Binder edits against Streptomyces disulfide bond formation protein DsbA

Target sequence: MSDSTTARPVVLDVWCELQCPDCRSALGDLRALRERYGDRLELRLRHFPLDKHKHAFAGAQAAEEAAEQGKGWPYVEAVLERTGELAAKGEPFLVEVARELGLDAEEFDTALIDGRHILIVDADQAEGKAIGVTGTPTYVIDGERLDGGKSQEGLRARIEEITDRLLGGSESESRSGSGSGSDA

Starting binder sequence: NPEIRRQIERVVRRVAPLGLTDRQLDLYAEPVADFARRLGLSEAEVEESVALFRRLYAEERRRQ

Every verdict on binding comes from a prediction, and structures and outcomes alike are computed, not measured.

Does editing the binder with R10T and V32M compromise recognition of the target?

Prediction: Yes, modelled recognition is compromised. In the parent, binder Arg10 forms salt bridges with target Glu64 and Glu68 and hydrogen bonds with His117 and the Arg116 backbone, while binder Val32 rests on target Leu119. The candidate cannot be placed reliably, so neither edit can be singled out. Both are dropped.

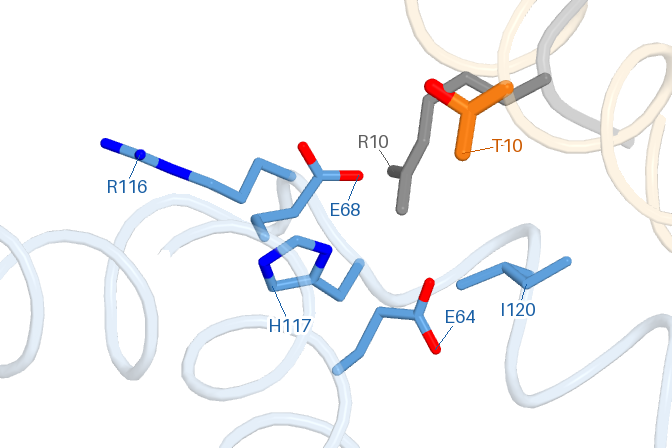
R10T is shown with the old side chain gray, the new one orange, and target Glu64, Glu68, Arg116, His117 and Ile120 blue. The close-ups each come from a single predicted structure, whose polar contacts are dashed; only those that persist from model to model count as bonds in the text.

What happens to binding if we go with Y28F?

Prediction: It is expected to improve. Binder Tyr28, on helix 2, touches target Ala123 and hydrogen-bonds to Glu127. Phenylalanine lacks the hydroxyl and lies against both residues, suggesting that the ring matters more than the hydrogen bond. This candidate becomes the parent.

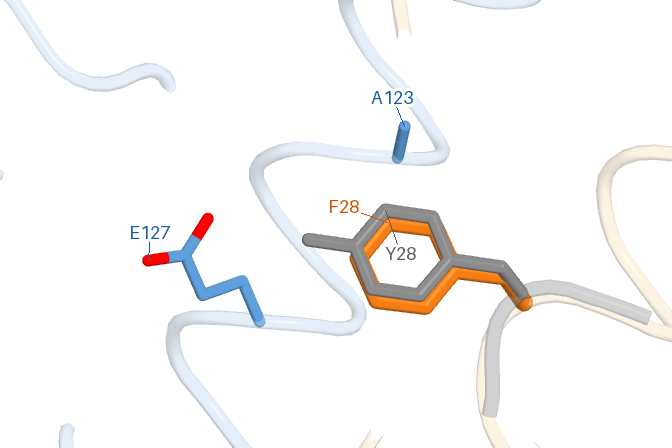
Y28F is shown beside target Ala123 and Glu127.

Does R14L with Q24F favour or disfavour binding to the target?

Prediction: It strongly disfavours computed binding. The parent's Arg14, on helix 1, pairs with target Glu64 and Asp124 and leans on Ile120, while its Gln24 touches target Ala130. No dependable pose emerges. Lost charge pairing is a plausible cause, though the edits are not separated. The parent stays.

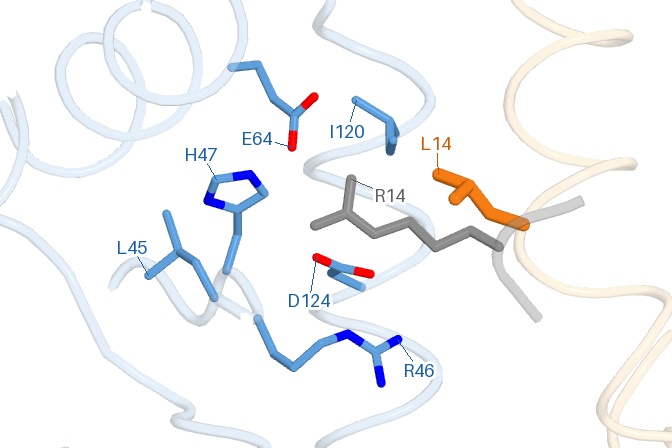
R14L is shown near target Glu64, Ile120 and Asp124.

Does R14V alone make this binder a better binder?

Prediction: No, a far worse one in the model, with no settled position on the target. Valine is short and uncharged, so it presumably cannot replace binder Arg14 between the acidic target residues Glu64 and Asp124. The edit is discarded.

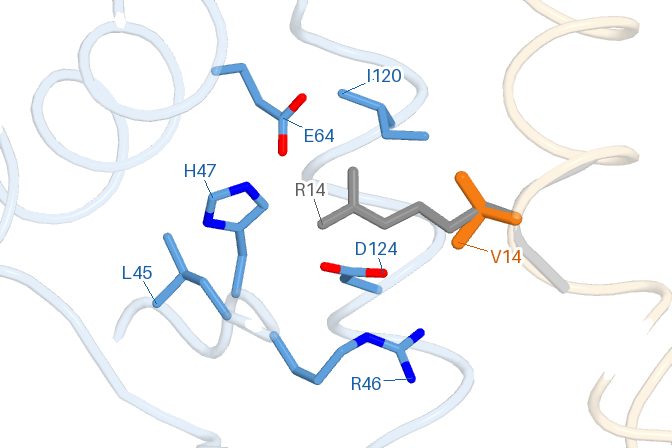
R14V is laid onto the parent's pose near target Glu64, Ile120 and Asp124.

Statement: Q7D with R14A would impair recognition of the target. True?

Prediction: True, predicted recognition is severely impaired. The parent's Gln7 hydrogen-bonds to the target's Arg116 backbone and touches Leu119. Aspartate lacks its amide donor, and alanine cannot form the salt bridges of binder Arg14. Either loss could matter, but the candidate's placement is uncertain. Neither edit is kept.

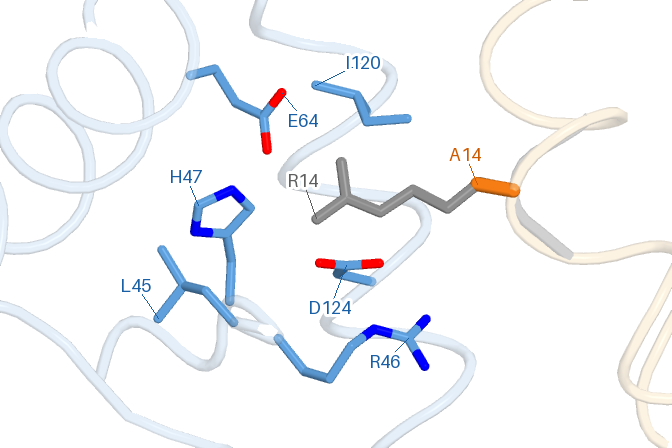
R14A is overlaid on the parent's pose beside target Glu64, Ile120 and Asp124.

Would the F35M and R38M variant hurt the binder's grip on the target?

Prediction: Yes, it is expected to weaken binding greatly. Binder Phe35 covers target Ile118 and Leu119, and binder Arg38 also meets Ile118. Flexible methionines may cover this hydrophobic patch less well, although there is no reliable pose to confirm it. The parent is retained.

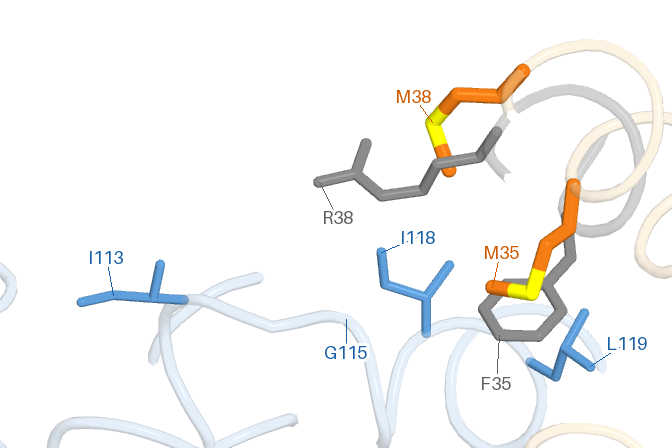
F35M and R38M are shown with target Ile113, Gly115, Ile118 and Leu119.

Does R14M with L27F compromise recognition of the target?

Prediction: Yes, computed recognition is badly compromised, and no clear binding arrangement remains. Methionine has much of the reach of binder Arg14 but no charge to offer target Glu64 and Asp124. The effect of enlarging binder Leu27, which touches target Ala130, cannot be separated out. Both edits are dropped.

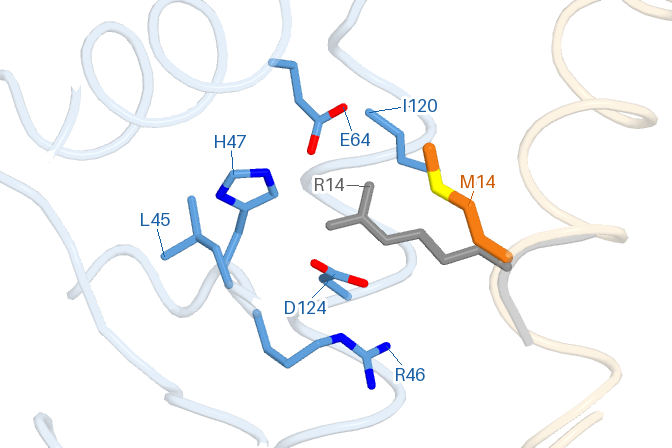
R14M is laid onto the parent's pose near target Glu64, Ile120 and Asp124.

What happens to binding if we go with Q24W and F28Y?

Prediction: Nothing really; modelled binding is roughly unchanged. Binder residue 24 moves from target Ala130 to Ile131, and binder Tyr28 regains its hydrogen bond to target Glu127. Elsewhere, binder Gln7 gains bonds to the target backbone, while binder Arg14 loses its salt bridge to target Asp124. Gains and losses may cancel, and the parent stays.

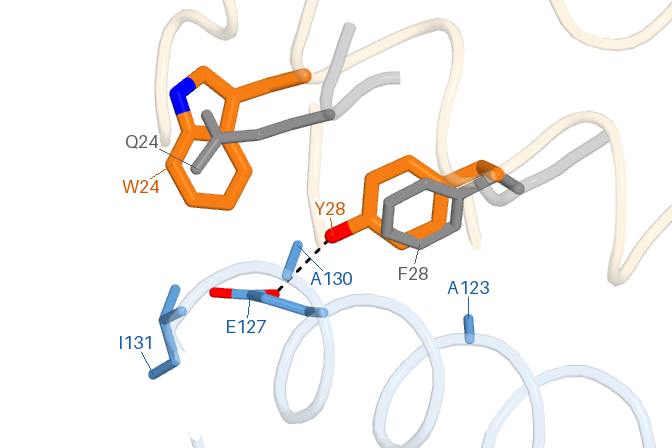
F28Y and Q24W are shown with target Ala123, Glu127, Ala130 and Ile131.

Does R10M with Q24H favour or disfavour binding to the target?

Prediction: It heavily disfavours predicted binding. Methionine cannot reproduce binder Arg10's salt bridges to target Glu64 and Glu68, and histidine changes the side chain facing target Ala130. Without a trustworthy pose, the cause remains unresolved. The candidate is set aside.

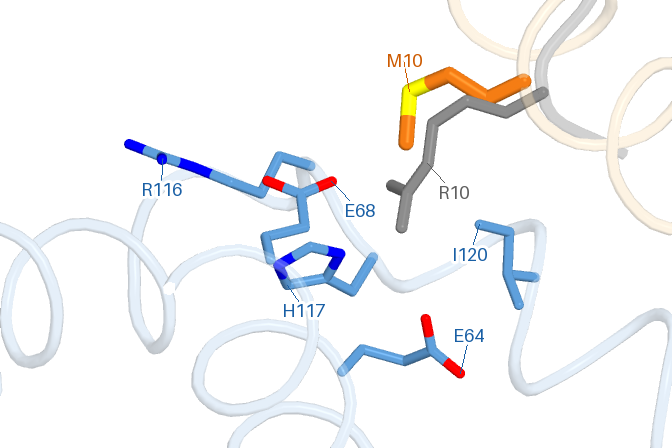
R10M is shown among target Glu64, Glu68, Arg116, His117 and Ile120.

Do L18E and F35Y make this binder a better binder?

Prediction: Yes, a far better one in the model. Binder Leu18 only grazes target Arg44, Arg46 and Glu127, whereas glutamate forms a salt bridge with Arg44, despite the like charge of target Asp13 nearby. Binder Tyr35 keeps the ring on target Ile118 and Leu119 and adds a hydrogen bond to the Gly115 backbone. Either new polar contact may help, and both edits enter the parent.

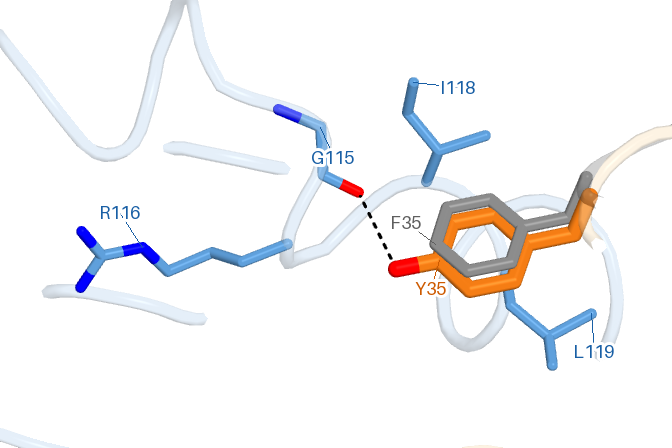
F35Y is shown with target Gly115, Arg116, Ile118 and Leu119.

Statement: R14S with V32L would impair recognition of the target. True?

Prediction: True, computed recognition is greatly impaired. Binder Ser14 loses the salt bridges to target Glu64 and Asp124 and scarcely reaches Ile120. Binder Leu32 contacts target Leu119 more fully than valine does, but more contact need not mean a better fit. Neither edit is kept.

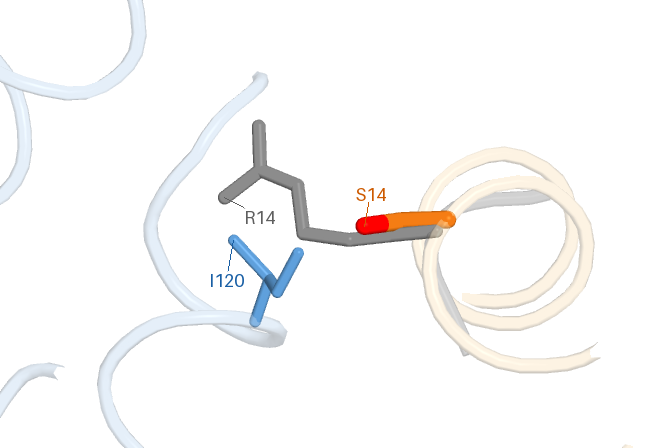
R14S is shown near target Ile120, with the parent laid onto the new pose.

Would the R14I and V15L variant hurt the binder's grip on the target?

Prediction: Yes, the modelled grip is much weaker, and the pose is unresolved. Isoleucine cannot pair with target Glu64 or Asp124, which fits the other losses of binder Arg14. Binder Val15 only brushes target Glu127 in the parent, and its share in the result is unknown. The parent stays.

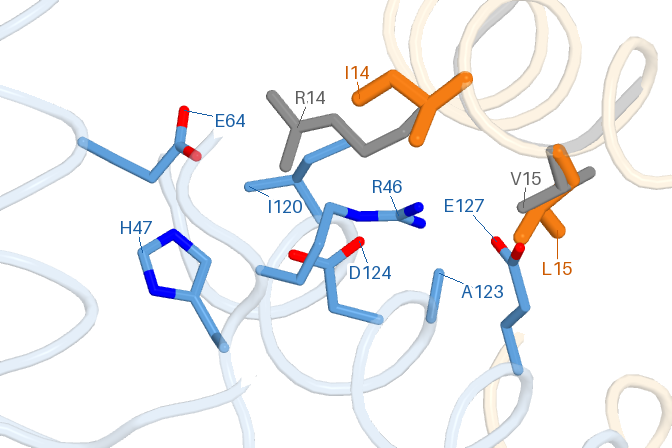
R14I and V15L are overlaid on the parent's pose near target Glu64, Ile120, Asp124 and Glu127.

Does R14V compromise recognition now that the parent carries Glu18 and Tyr35?

Prediction: Yes, predicted recognition again falls sharply. Binder Val14 makes only glancing contact with target Arg46, Ile120 and Asp124, and arginine's salt bridges are gone. The contacts added elsewhere apparently cannot compensate, and the edit is dropped.

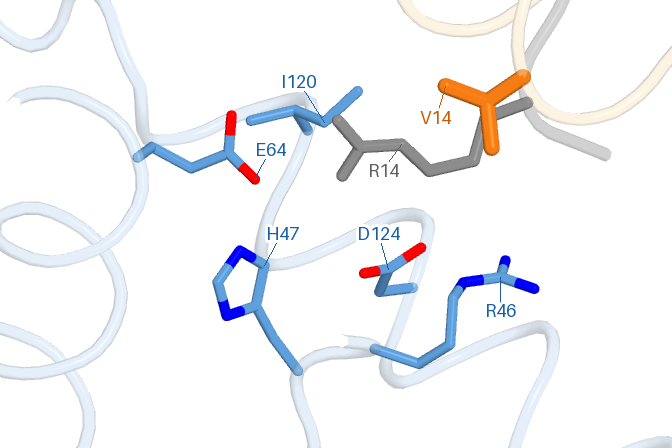
R14V is shown with target Arg46, His47, Glu64, Ile120 and Asp124.

What happens to binding if we go with I4M and P31V?

Prediction: It is expected to improve. Binder Pro31 touches target Asp122, and valine reaches Ala123 as well; it may also suit helix 2 by restoring a backbone NH. Binder residue 4 has no lasting target contact in either form. Binder Gln7 gains backbone bonds to target Gly115 and Leu119, while binder Leu27 and Arg38 leave target Ala130 and Ile118, respectively. Both edits join the parent, with the credit undivided.

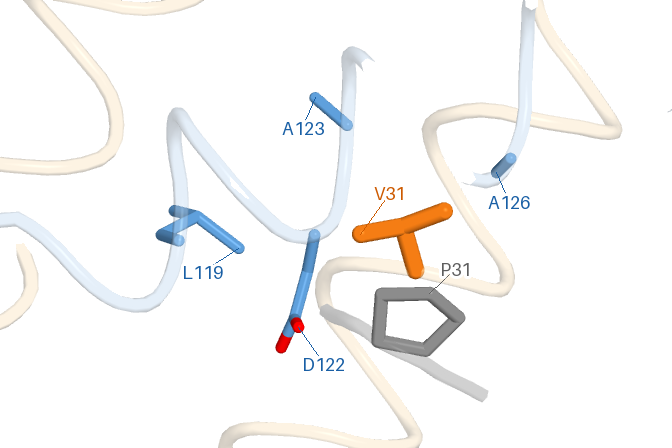
P31V is shown beside target Leu119, Asp122, Ala123 and Ala126.

Does Q7V favour or disfavour binding to the target?

Prediction: It strongly disfavours modelled binding. Binder Val7 still touches target Arg116 and Leu119 but loses the hydrogen bonds to the Gly115 and Leu119 backbones. Binder Arg10 also loses its polar links to target Glu64, Arg116 and His117, suggesting that glutamine's amide helps position this stretch of helix 1. The parent keeps Gln7.

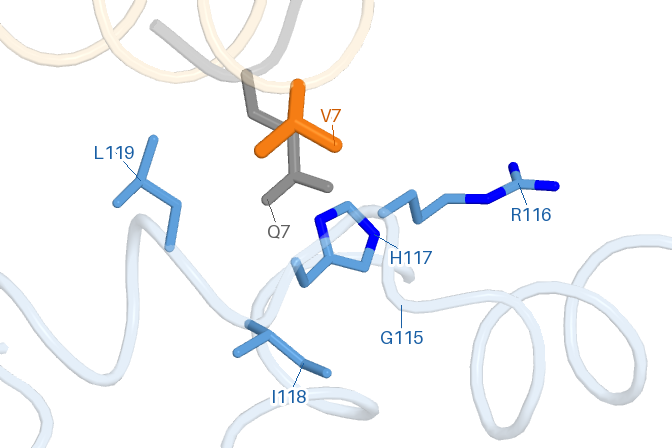
Q7V is shown against target residues Gly115 through Leu119.

Do L27F and R38E make this binder a better binder?

Prediction: No, a worse one by computation. Binder Phe27 extends leucine's contact with target Ala126 to Glu127 and Ala130. However, binder Glu38 gives up arginine's salt bridge to target Asp122, binder Val32 leaves target Leu119, and binder Tyr35 loses its bond to target Gly115. The charge reversal may outweigh any added packing, though it is not tested alone. Both edits are dropped.

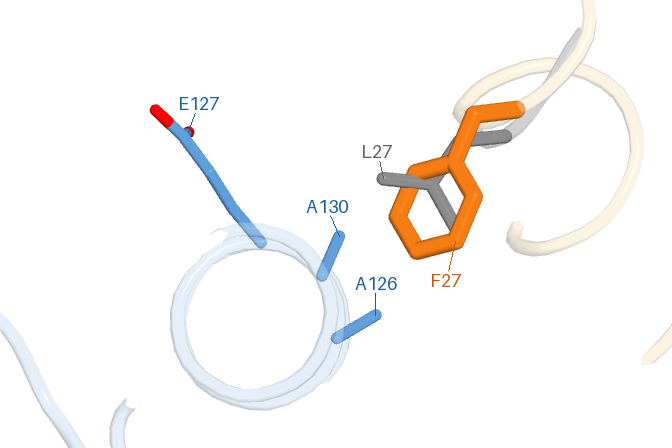
L27F is shown with target Ala126, Glu127 and Ala130.

Statement: R10D with L27M would impair recognition of the target. True?

Prediction: Not true; predicted recognition stays about steady. Binder Asp10 loses arginine's salt bridges and hydrogen bonds and only skims target Ile120, while binder Met27 reaches target Glu127 as well as Ala126. The contacts do not explain this tolerance, which cautions against blaming earlier setbacks on binder position 10 alone. The parent is unchanged.

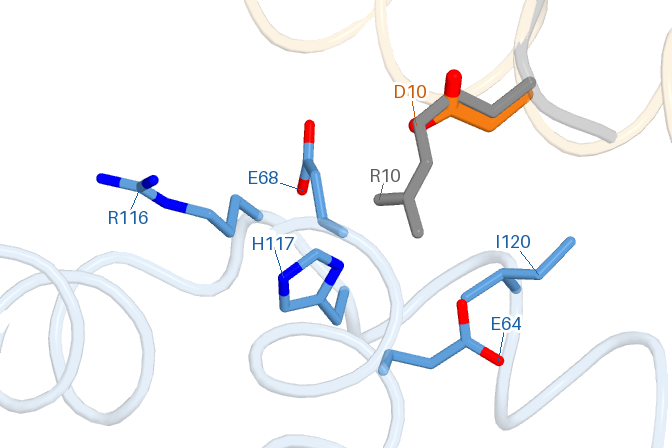
R10D is shown among target Glu64, Glu68, Arg116, His117 and Ile120.

Would the V32L variant hurt the binder's grip on the target?

Prediction: Yes, it is expected to weaken binding greatly. Both side chains rest on target Leu119, and binder Arg10 loses its hydrogen bond to target His117, which hardly accounts for so large a drop. Leucine's extra bulk may disturb the fit, consistent with the other candidates that enlarge binder Val32. The edit is discarded.

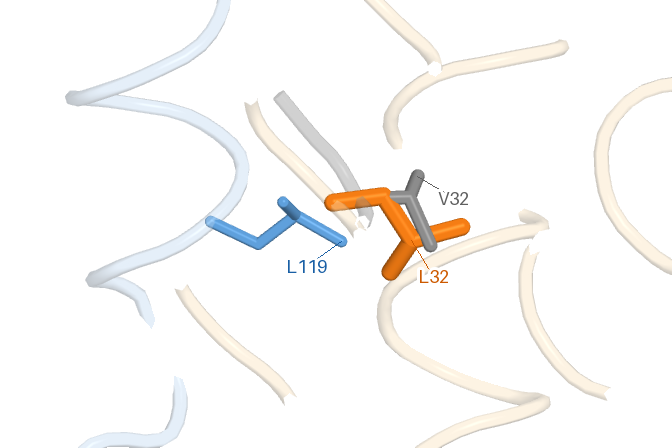
V32L is shown beside target Leu119.

The best design overall carries I4M, L18E, Y28F, P31V and F35Y. It is predicted to bind far better than the starting binder, with a confidently modelled interface.

Final binder sequence: NPEMRRQIERVVRRVAPEGLTDRQLDLFAEVVADYARRLGLSEAEVEESVALFRRLYAEERRRQ

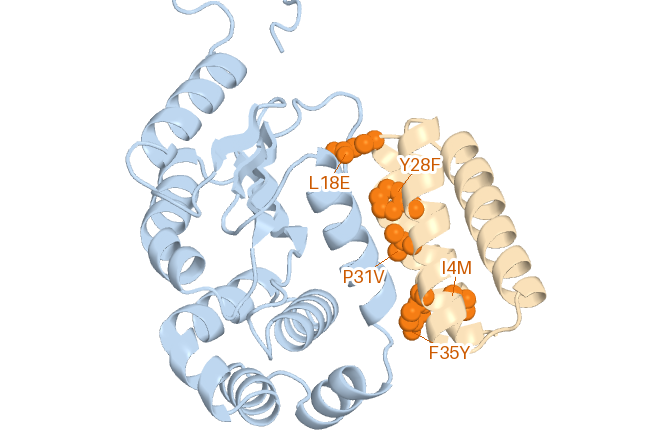
The final complex shows the target in pale blue and the binder in pale orange, with side chains that differ from the start as orange spheres.

On the binder's helix 1, the predictions favour polar side chains matched to the target: Gln7 for the backbone of target Gly115 and Leu119, and long, positive Arg14 for target Glu64 and Ile120. Between them, binder Val11 covers target Leu119, Ile120 and Ala123. Binder Glu18, paired with target Arg44, is favoured in combination with binder Tyr35. Binder Arg10 engages target Glu64 and Glu68, yet appears replaceable in at least one combination.

On helix 2, they favour closely fitting hydrophobic and aromatic side chains: Phe28 on target Ala123 and Glu127, Val31 (introduced with Met4) on target Asp122 and Ala123, compact Val32 on target Leu119, and Tyr35 over target Ile118 and Leu119. Binder Arg38 adds a positive charge beside target Asp122. The predictions argue most clearly against giving up the binder's Arg14, removing the amide of Gln7 or enlarging Val32, and, from paired edits only, against losing the ring at position 35 or the positive charge at position 38.